Binding the active-site face of thioredoxin with a helical minibinder

A surface made largely of loops poses a mixed chemical problem: nonpolar side chains lie beside exposed backbone groups and charges, and a binder that covers them must compensate for the water it displaces. The target here, a thioredoxin from Actinomycetota, presented such a surface to a 76-residue minibinder. All structures and binding effects described here were computed, and none was measured.

Target sequence: MREITDETFEAEVLQADKPVVIDFWAPWCGPCKAVEPVLADLAEQHAGRVEFTKLNIDENPIVASRYGVLAIPTAILFEGGEARETVVGARNRSHYERAWADWLSPLQPSR

Starting binder sequence: NPTGIEEEENERHFEEAMRFARLQARAMGLSQEVLRRYERMLRENADDPLFVRQQAETSRHAYRRARARLRAAAAQ

This is the structural model for those sequences.
């Protein structure tokens, strides 16, 4: 998963042409490490539709503060320059799939 | 109870998570709305004692690191 920084966030996340998930993490966070393979599998399954990235909050406090990240792991889906859905805590795969269903597997309009 | 965490211990973890979330929100200048949304999320998951304990531990750690950064910056 690609790293996002306070310096690259605007260009790579807010101005992106497709949805972007940021996994907010830190090296001292055991649960963050437990969730990483779950998110990596989702990234592989949805490659080309949604980009999965990570942001180290110890090195990049500005974005974390801007979006009210009070605890980690926290994963936020961004789309159209806006934070759309937030998942707090280490969750199983199906929890992330339900939270982000509209972007991971969007239904096409019948018209 | 598969967690082994008693109701009183879970309540202590909940209060610890909220204590550090309030401290971190103040240190970072975050709005009361952000804090209310965090509390609502925590209450919605309060029946999962492992989740609540994880929040208490990570909130404490995150606050301590944010405070250290702010204190270092203030010392110039």
């Amino acid at each position: 998963m690609r790293e996002i920084t306070d310096e690259t966030f605007e260009a790579e996340v807010l101005q992106a042409d497709k949805p972007v998930v940021i996994d907010f993490w830190a090296p001292w966070c055991g649960p963050c490490k437990a969730v990483e393979p779950v998110l990596a599998d989702l990234a592989e399954q949805h490659a080309g539709r949604v980009e999965f990235t990570k942001l180290n909050i110890d090195e990049n406090p500005i974005v974390a503060s801007r979006y009210g990240v009070l605890a980690i792991p926290t994963a936020i889906l961004f789309e159209g320059g806006e934070a759309r859905e937030t998942v707090v805590g280490a969750r199983n795969r199906s929890h992330y799939e339900r939270a982000w269903a509209d972007w991971l597997s969007p239904l096409q309009p019948s018209r | 109870n598969p967690t082994g965490i008693e109701e009183e211990e879970n309540e202590r973890h909940f209060e610890e998570a909220m204590r550090f979330a309030r401290l971190q929100a103040r240190a970072m200048g975050l709005s009361q709305e952000v804090l209310r949304r965090y509390e609502r999320m925590l209450r919605e998951n309060a029946d999962d004692p492992l989740f609540v304990r994880q929040q208490a531990e990570t909130s404490r750690h995150a606050y301590r690191r944010a405070r250290a950064r702010l204190r270092a910056a203030a010392a110039q």

In the starting model, the binder's first two helices gathered around target Leu70 and reached Val88 and Arg91, while its third ran past target Pro31, Ile72, Trp28 and Asp58. Each candidate was compared with its parent, the best design up to that point.

The first candidate, R69G, removed a side chain from the binder's third helix that formed a salt bridge with target Asp58. The mutation was predicted to impair binding. No reliable bound arrangement emerged, but the loss of arginine's reach and glycine's poor fit to helices were both plausible causes.

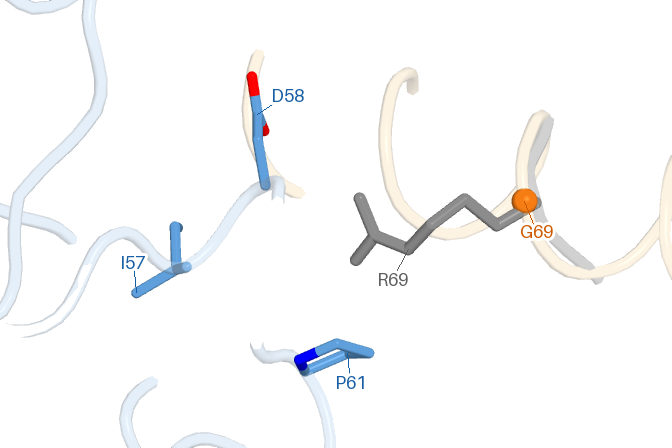
R69G laid onto the parent's pose, with the old side chain in gray, the new residue in orange, and target Ile57, Asp58 and Pro61 in blue. These views use one predicted model apiece and draw its polar contacts as dashes; a bond that most other predictions lack is treated as absent in the text.

On the same helix, binder His61 rested against target Trp28, and H61L exchanged its ring for a branched hydrocarbon. Predicted binding was essentially unchanged, so the parent stayed. Leucine still met the tryptophan, and binder Ala62 gained contact with it too, suggesting that the indole could be covered without histidine's polar atoms.

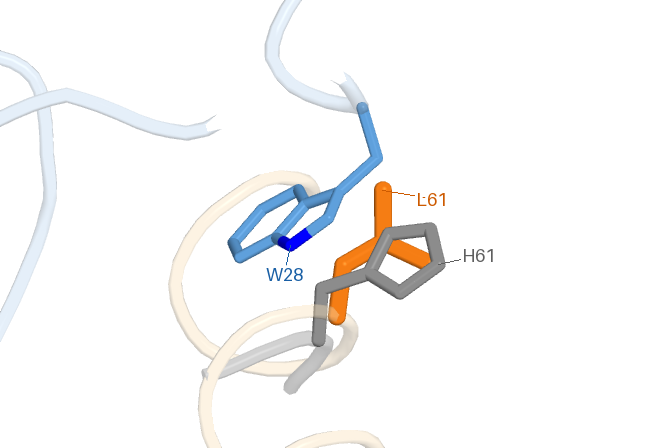
H61L beside target Trp28.

In the second helix, N45L replaced an asparagine that hydrogen-bonded to target Arg91 with a nonpolar residue of similar size. This was predicted to impair binding, and the binder's placement became uncertain. Leucine cannot accept a hydrogen bond, so it probably left the arginine's charged tip without a partner.

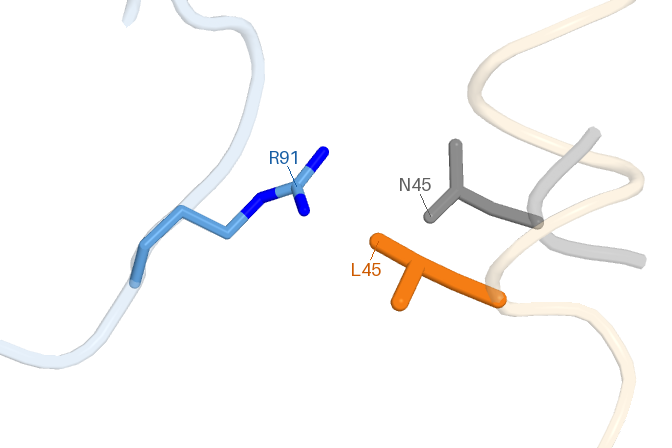
N45L beside target Arg91.

Binder Gln54, in the third helix, lay against target Pro31, and Q54E gave it a negative charge with little change of shape. The mutation was predicted to improve binding, and this candidate became the parent. Glu54 kept the proline contact, while binder Gln24 and Ser59 gained hydrogen bonds to the backbone of target Leu70. The benefit may have come from better seating of the whole binder, although the contacts did not show how the charge produced it.

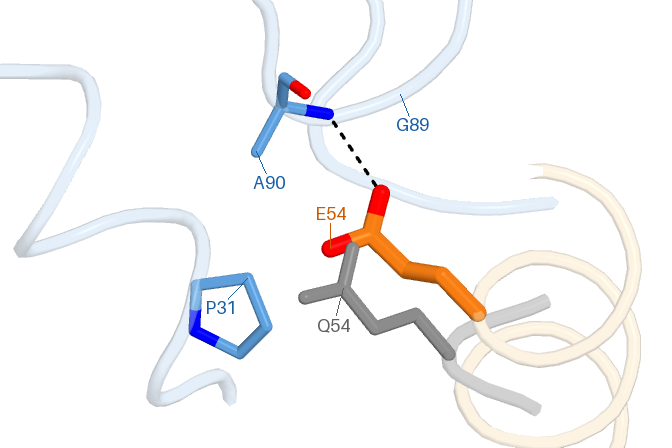
Q54E with target Pro31, Gly89 and Ala90.

N45W placed a bulky indole where binder Asn45 had bonded to target Arg91. A large impairment of binding was predicted, with no dependable model of the complex. Like leucine, tryptophan lacks the amide oxygen that accepts a bond from arginine, and its size may have added crowding.

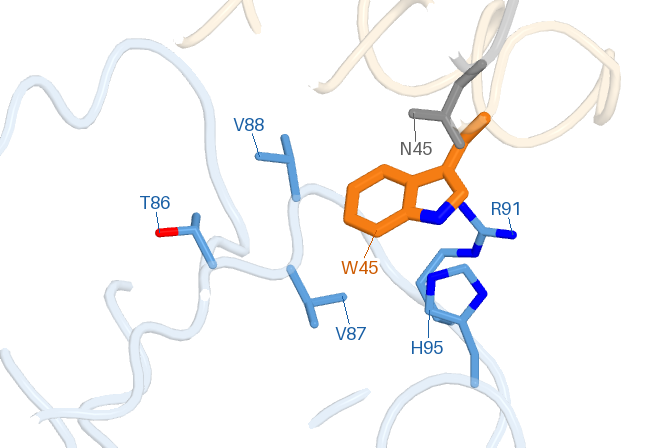
N45W with target Thr86, Val87, Val88, Arg91 and His95.

The next candidate, E54L, swapped the binder's glutamate on target Pro31 for leucine. It was predicted to impair binding severely, and the binder could not be placed with confidence. Since glutamine and glutamate had both been accommodated, the position probably needed a polar tip near the backbone of the neighboring target loop.

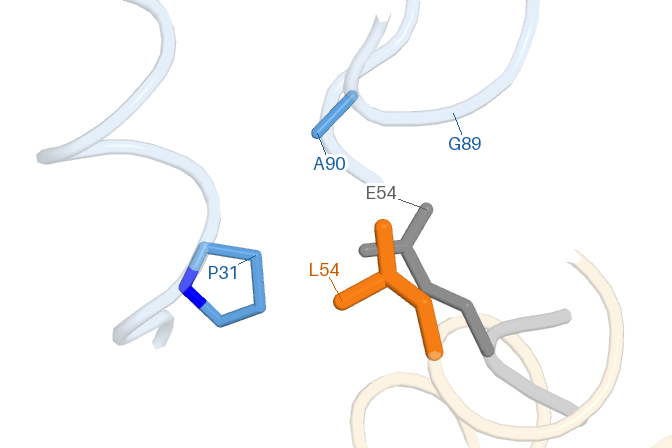
E54L with target Pro31, Gly89 and Ala90.

Binder Thr58, in the third helix, both touched target Ile72 and hydrogen-bonded to its backbone. Replacing it with methionine, T58M, was predicted to impair binding. The longer side chain reached target Cys29 and still met Ile72, but the hydrogen bond disappeared, as did the one from binder Ser59 to target Leu70. Extra nonpolar contact apparently did not repay these losses.

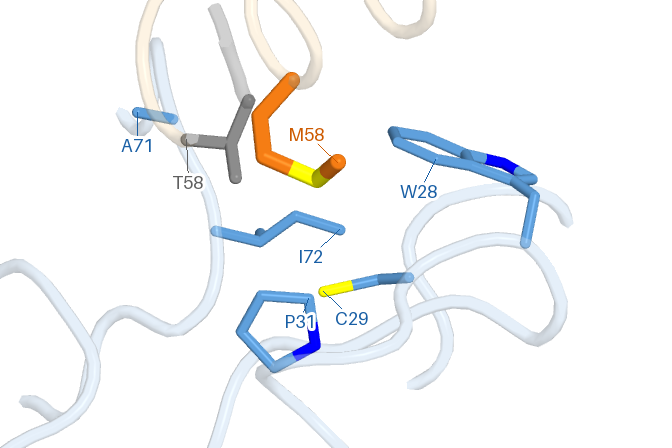
T58M with target Trp28, Cys29, Pro31, Ala71 and Ile72.

T58V kept threonine's branched shape but put a methyl in place of the hydroxyl that bonded to target Ile72. This too was predicted to impair binding. Valine contacted target Trp28, Pro31 and Ile72, and binder Leu30 and Val34 gained contact with target Leu70. However, the hydrogen bonds from binder positions 45, 58 and 59 were lost, along with the contact between binder Phe51 and target Arg91. Together, the two replacements suggested that the hydroxyl helped hold the binder in register.

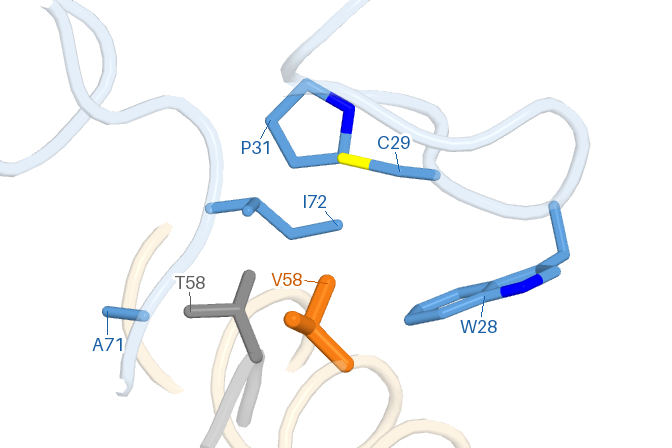
T58V with target Trp28, Cys29, Pro31, Ala71 and Ile72.

In the parent, the methyl of binder Ala62, a helical turn further on, sat against target Trp28. A62D introduced a carboxylate there and was predicted to impair binding greatly. No trustworthy pose resulted, but forcing a larger, charged group against an indole would probably cost both space and hydration.

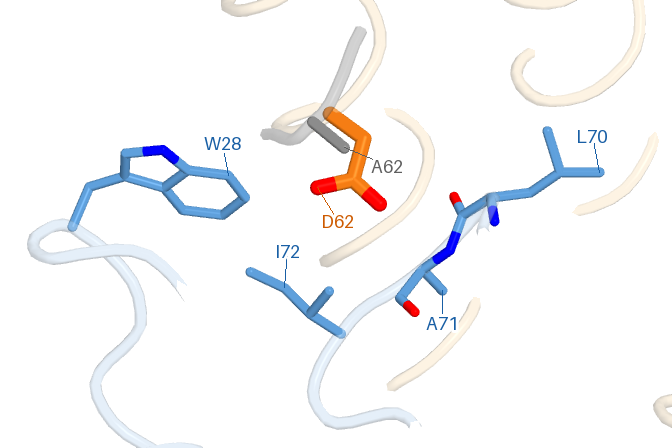
A62D laid onto the parent's pose, with target Trp28, Leu70, Ala71 and Ile72.

A62G instead removed the methyl that touched target Trp28. Binding was again predicted to be impaired, though less than with aspartate, and the bound geometry was unclear. Glycine may have both left a gap and loosened the helix, whereas alanine seemed to offer just enough nonpolar bulk.

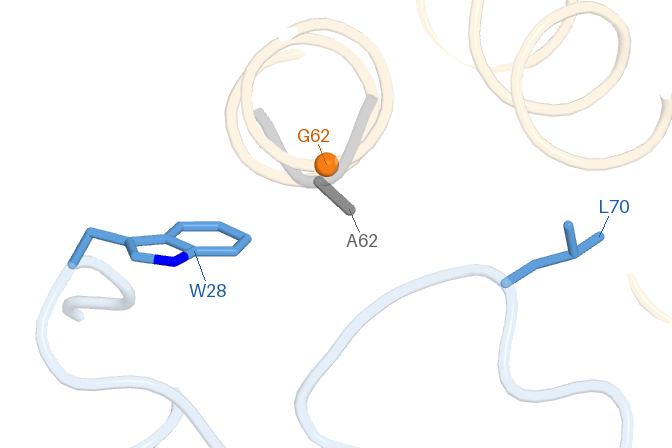
A62G with target Trp28 and Leu70.

R69K preserved the positive charge of the binder arginine that paired with target Asp58. The substitution was predicted to impair binding. Lysine bonded to the backbone of Asp58 instead of forming the salt bridge, and although binder Val34 gained contact with target Leu70, binder Gln24, Thr58 and Ser59 lost their bonds to the target backbone. Charge alone seemed unable to replace arginine's length and broad guanidinium group.

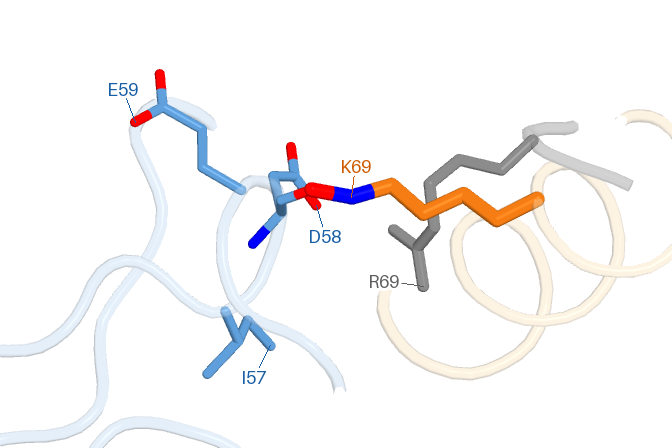
R69K with target Ile57, Asp58 and Glu59.

Binder Met41, in the second helix, leaned on target Val88, and M41I made this side chain shorter and branched. The mutation was predicted to improve binding greatly and was carried forward alongside Q54E. Ile41 touched the same valine, so the contacts alone did not explain the gain. Possibly the stiffer isoleucine fitted more closely and gave up less freedom on binding.

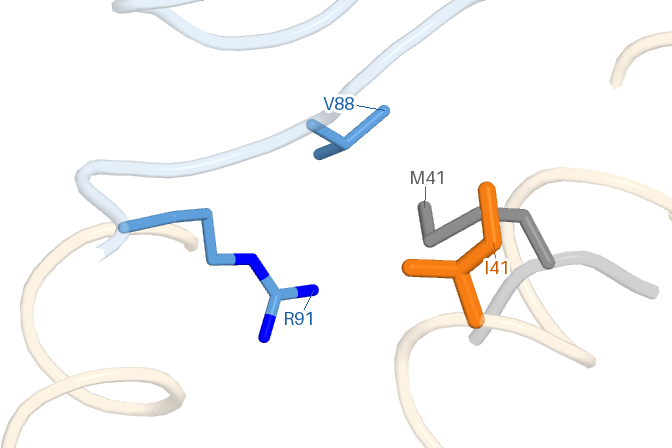
M41I with target Val88 and Arg91.

Q55V altered a third-helix glutamine that only grazed target Ala71, Val88 and Gly89. The prediction was for impaired binding. Valine settled against Ala71, so the contacts offered no clear cause, though its modest helix propensity or the loss of a polar group may have mattered.

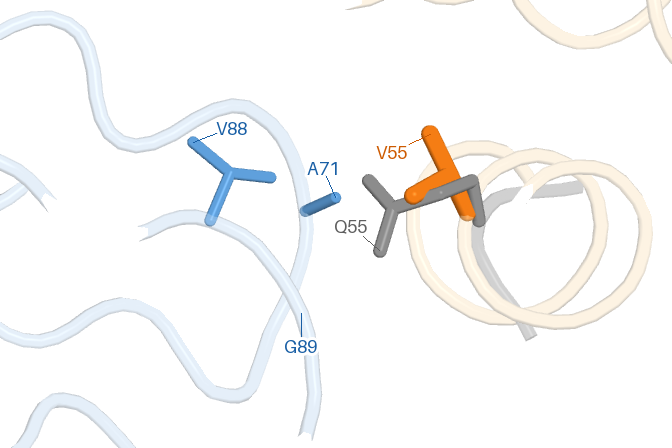
Q55V with target Ala71, Val88 and Gly89.

In the first helix, binder Ala25 scarcely reached target Leu70, and A25V enlarged it by two methyl groups. This was predicted to improve binding, making the candidate the new parent. Val25 now pressed against Leu70, as did binder Val34, and binder Glu54 gained a hydrogen bond to the backbone of target Ala90. The added bulk probably completed a nonpolar pocket around the leucine.

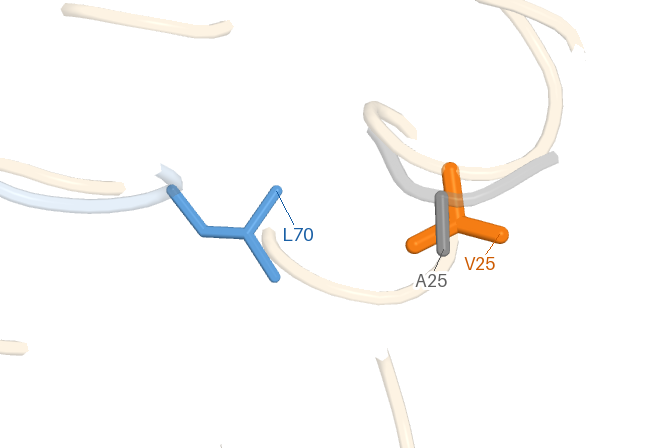
A25V beside target Leu70.

E11R reversed the charge of a first-helix residue that had no persistent contact with the target. Predicted binding stayed about the same, and the parent was retained. The arginine found no lasting partner either, presumably because it lay away from the interface.

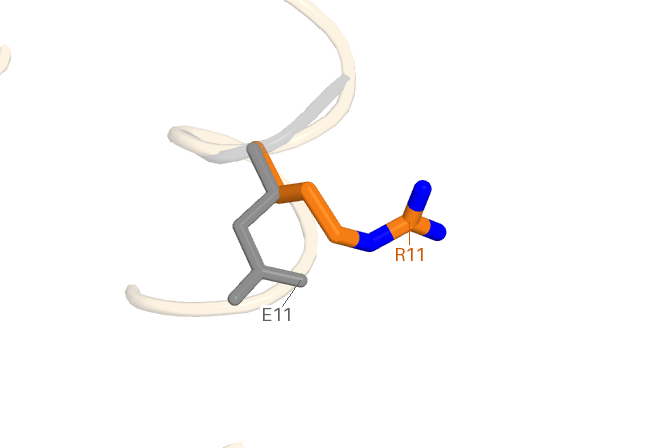
E11R, with no target residue near enough to be drawn.

In the current parent, binder Arg69 lay against target Pro61 rather than pairing with Asp58. R69P put proline at this helical position and was predicted to impair binding. Proline made no sustained target contact and, lacking a backbone amide hydrogen, may have distorted the helix. As with glycine and lysine, losing arginine's reach to this edge of the site was a likely cost.

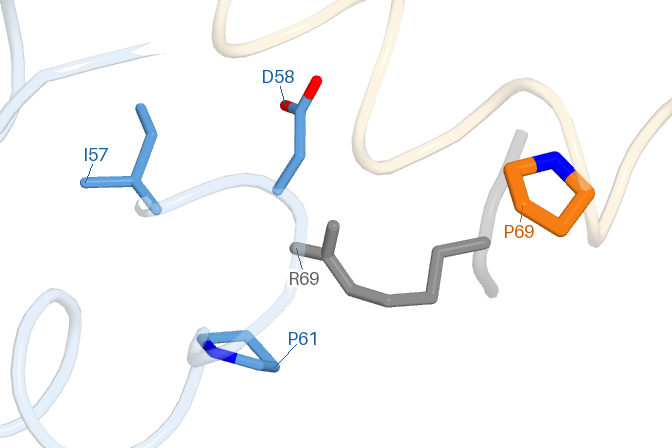
R69P with target Ile57, Asp58 and Pro61.

The best design overall carried A25V/M41I/Q54E, which together were predicted to improve binding greatly over the start, with a confidently modelled interface.

Final binder sequence: NPTGIEEEENERHFEEAMRFARLQVRAMGLSQEVLRRYERILRENADDPLFVREQAETSRHAYRRARARLRAAAAQ

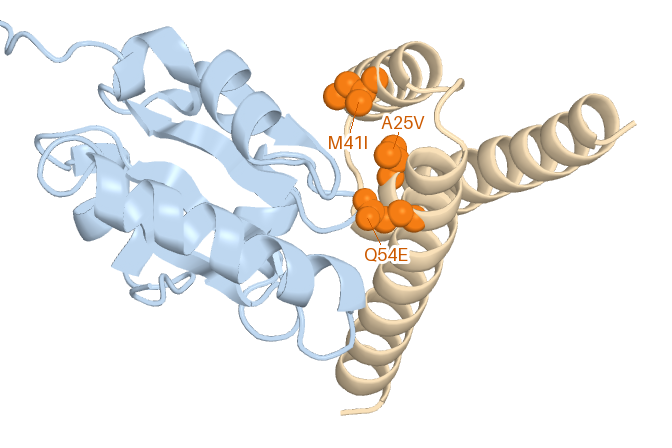
The whole final complex, with the target in pale blue, the binder in pale orange, and side chains that differ from the start as orange spheres.

For this target, the predictions favored closely fitted nonpolar side chains on three patches. Target Leu70 was enclosed by binder Gln24, Val25, Val34 and Tyr38, and target Val88 by binder Ile41 and Phe51, with branched residues preferred at positions 25 and 41. Target Trp28 was best served by a small alanine at binder position 62, while position 61 accepted histidine or leucine.

The predictions also favored precisely placed polar groups. Binder Gln24 and Ser59 bonded to the target backbone at Leu70, binder Thr58 at Ile72, and binder Glu54 at Ala90. At the edges, binder Asn45 met target Arg91, binder Arg65 paired with target Asp58, and arginine remained preferred at binder position 69. The changes to avoid were nonpolar replacements at binder positions 45, 54, 55 and 58, a carboxylate at 62, and glycine or proline at the contact positions tested in the third helix.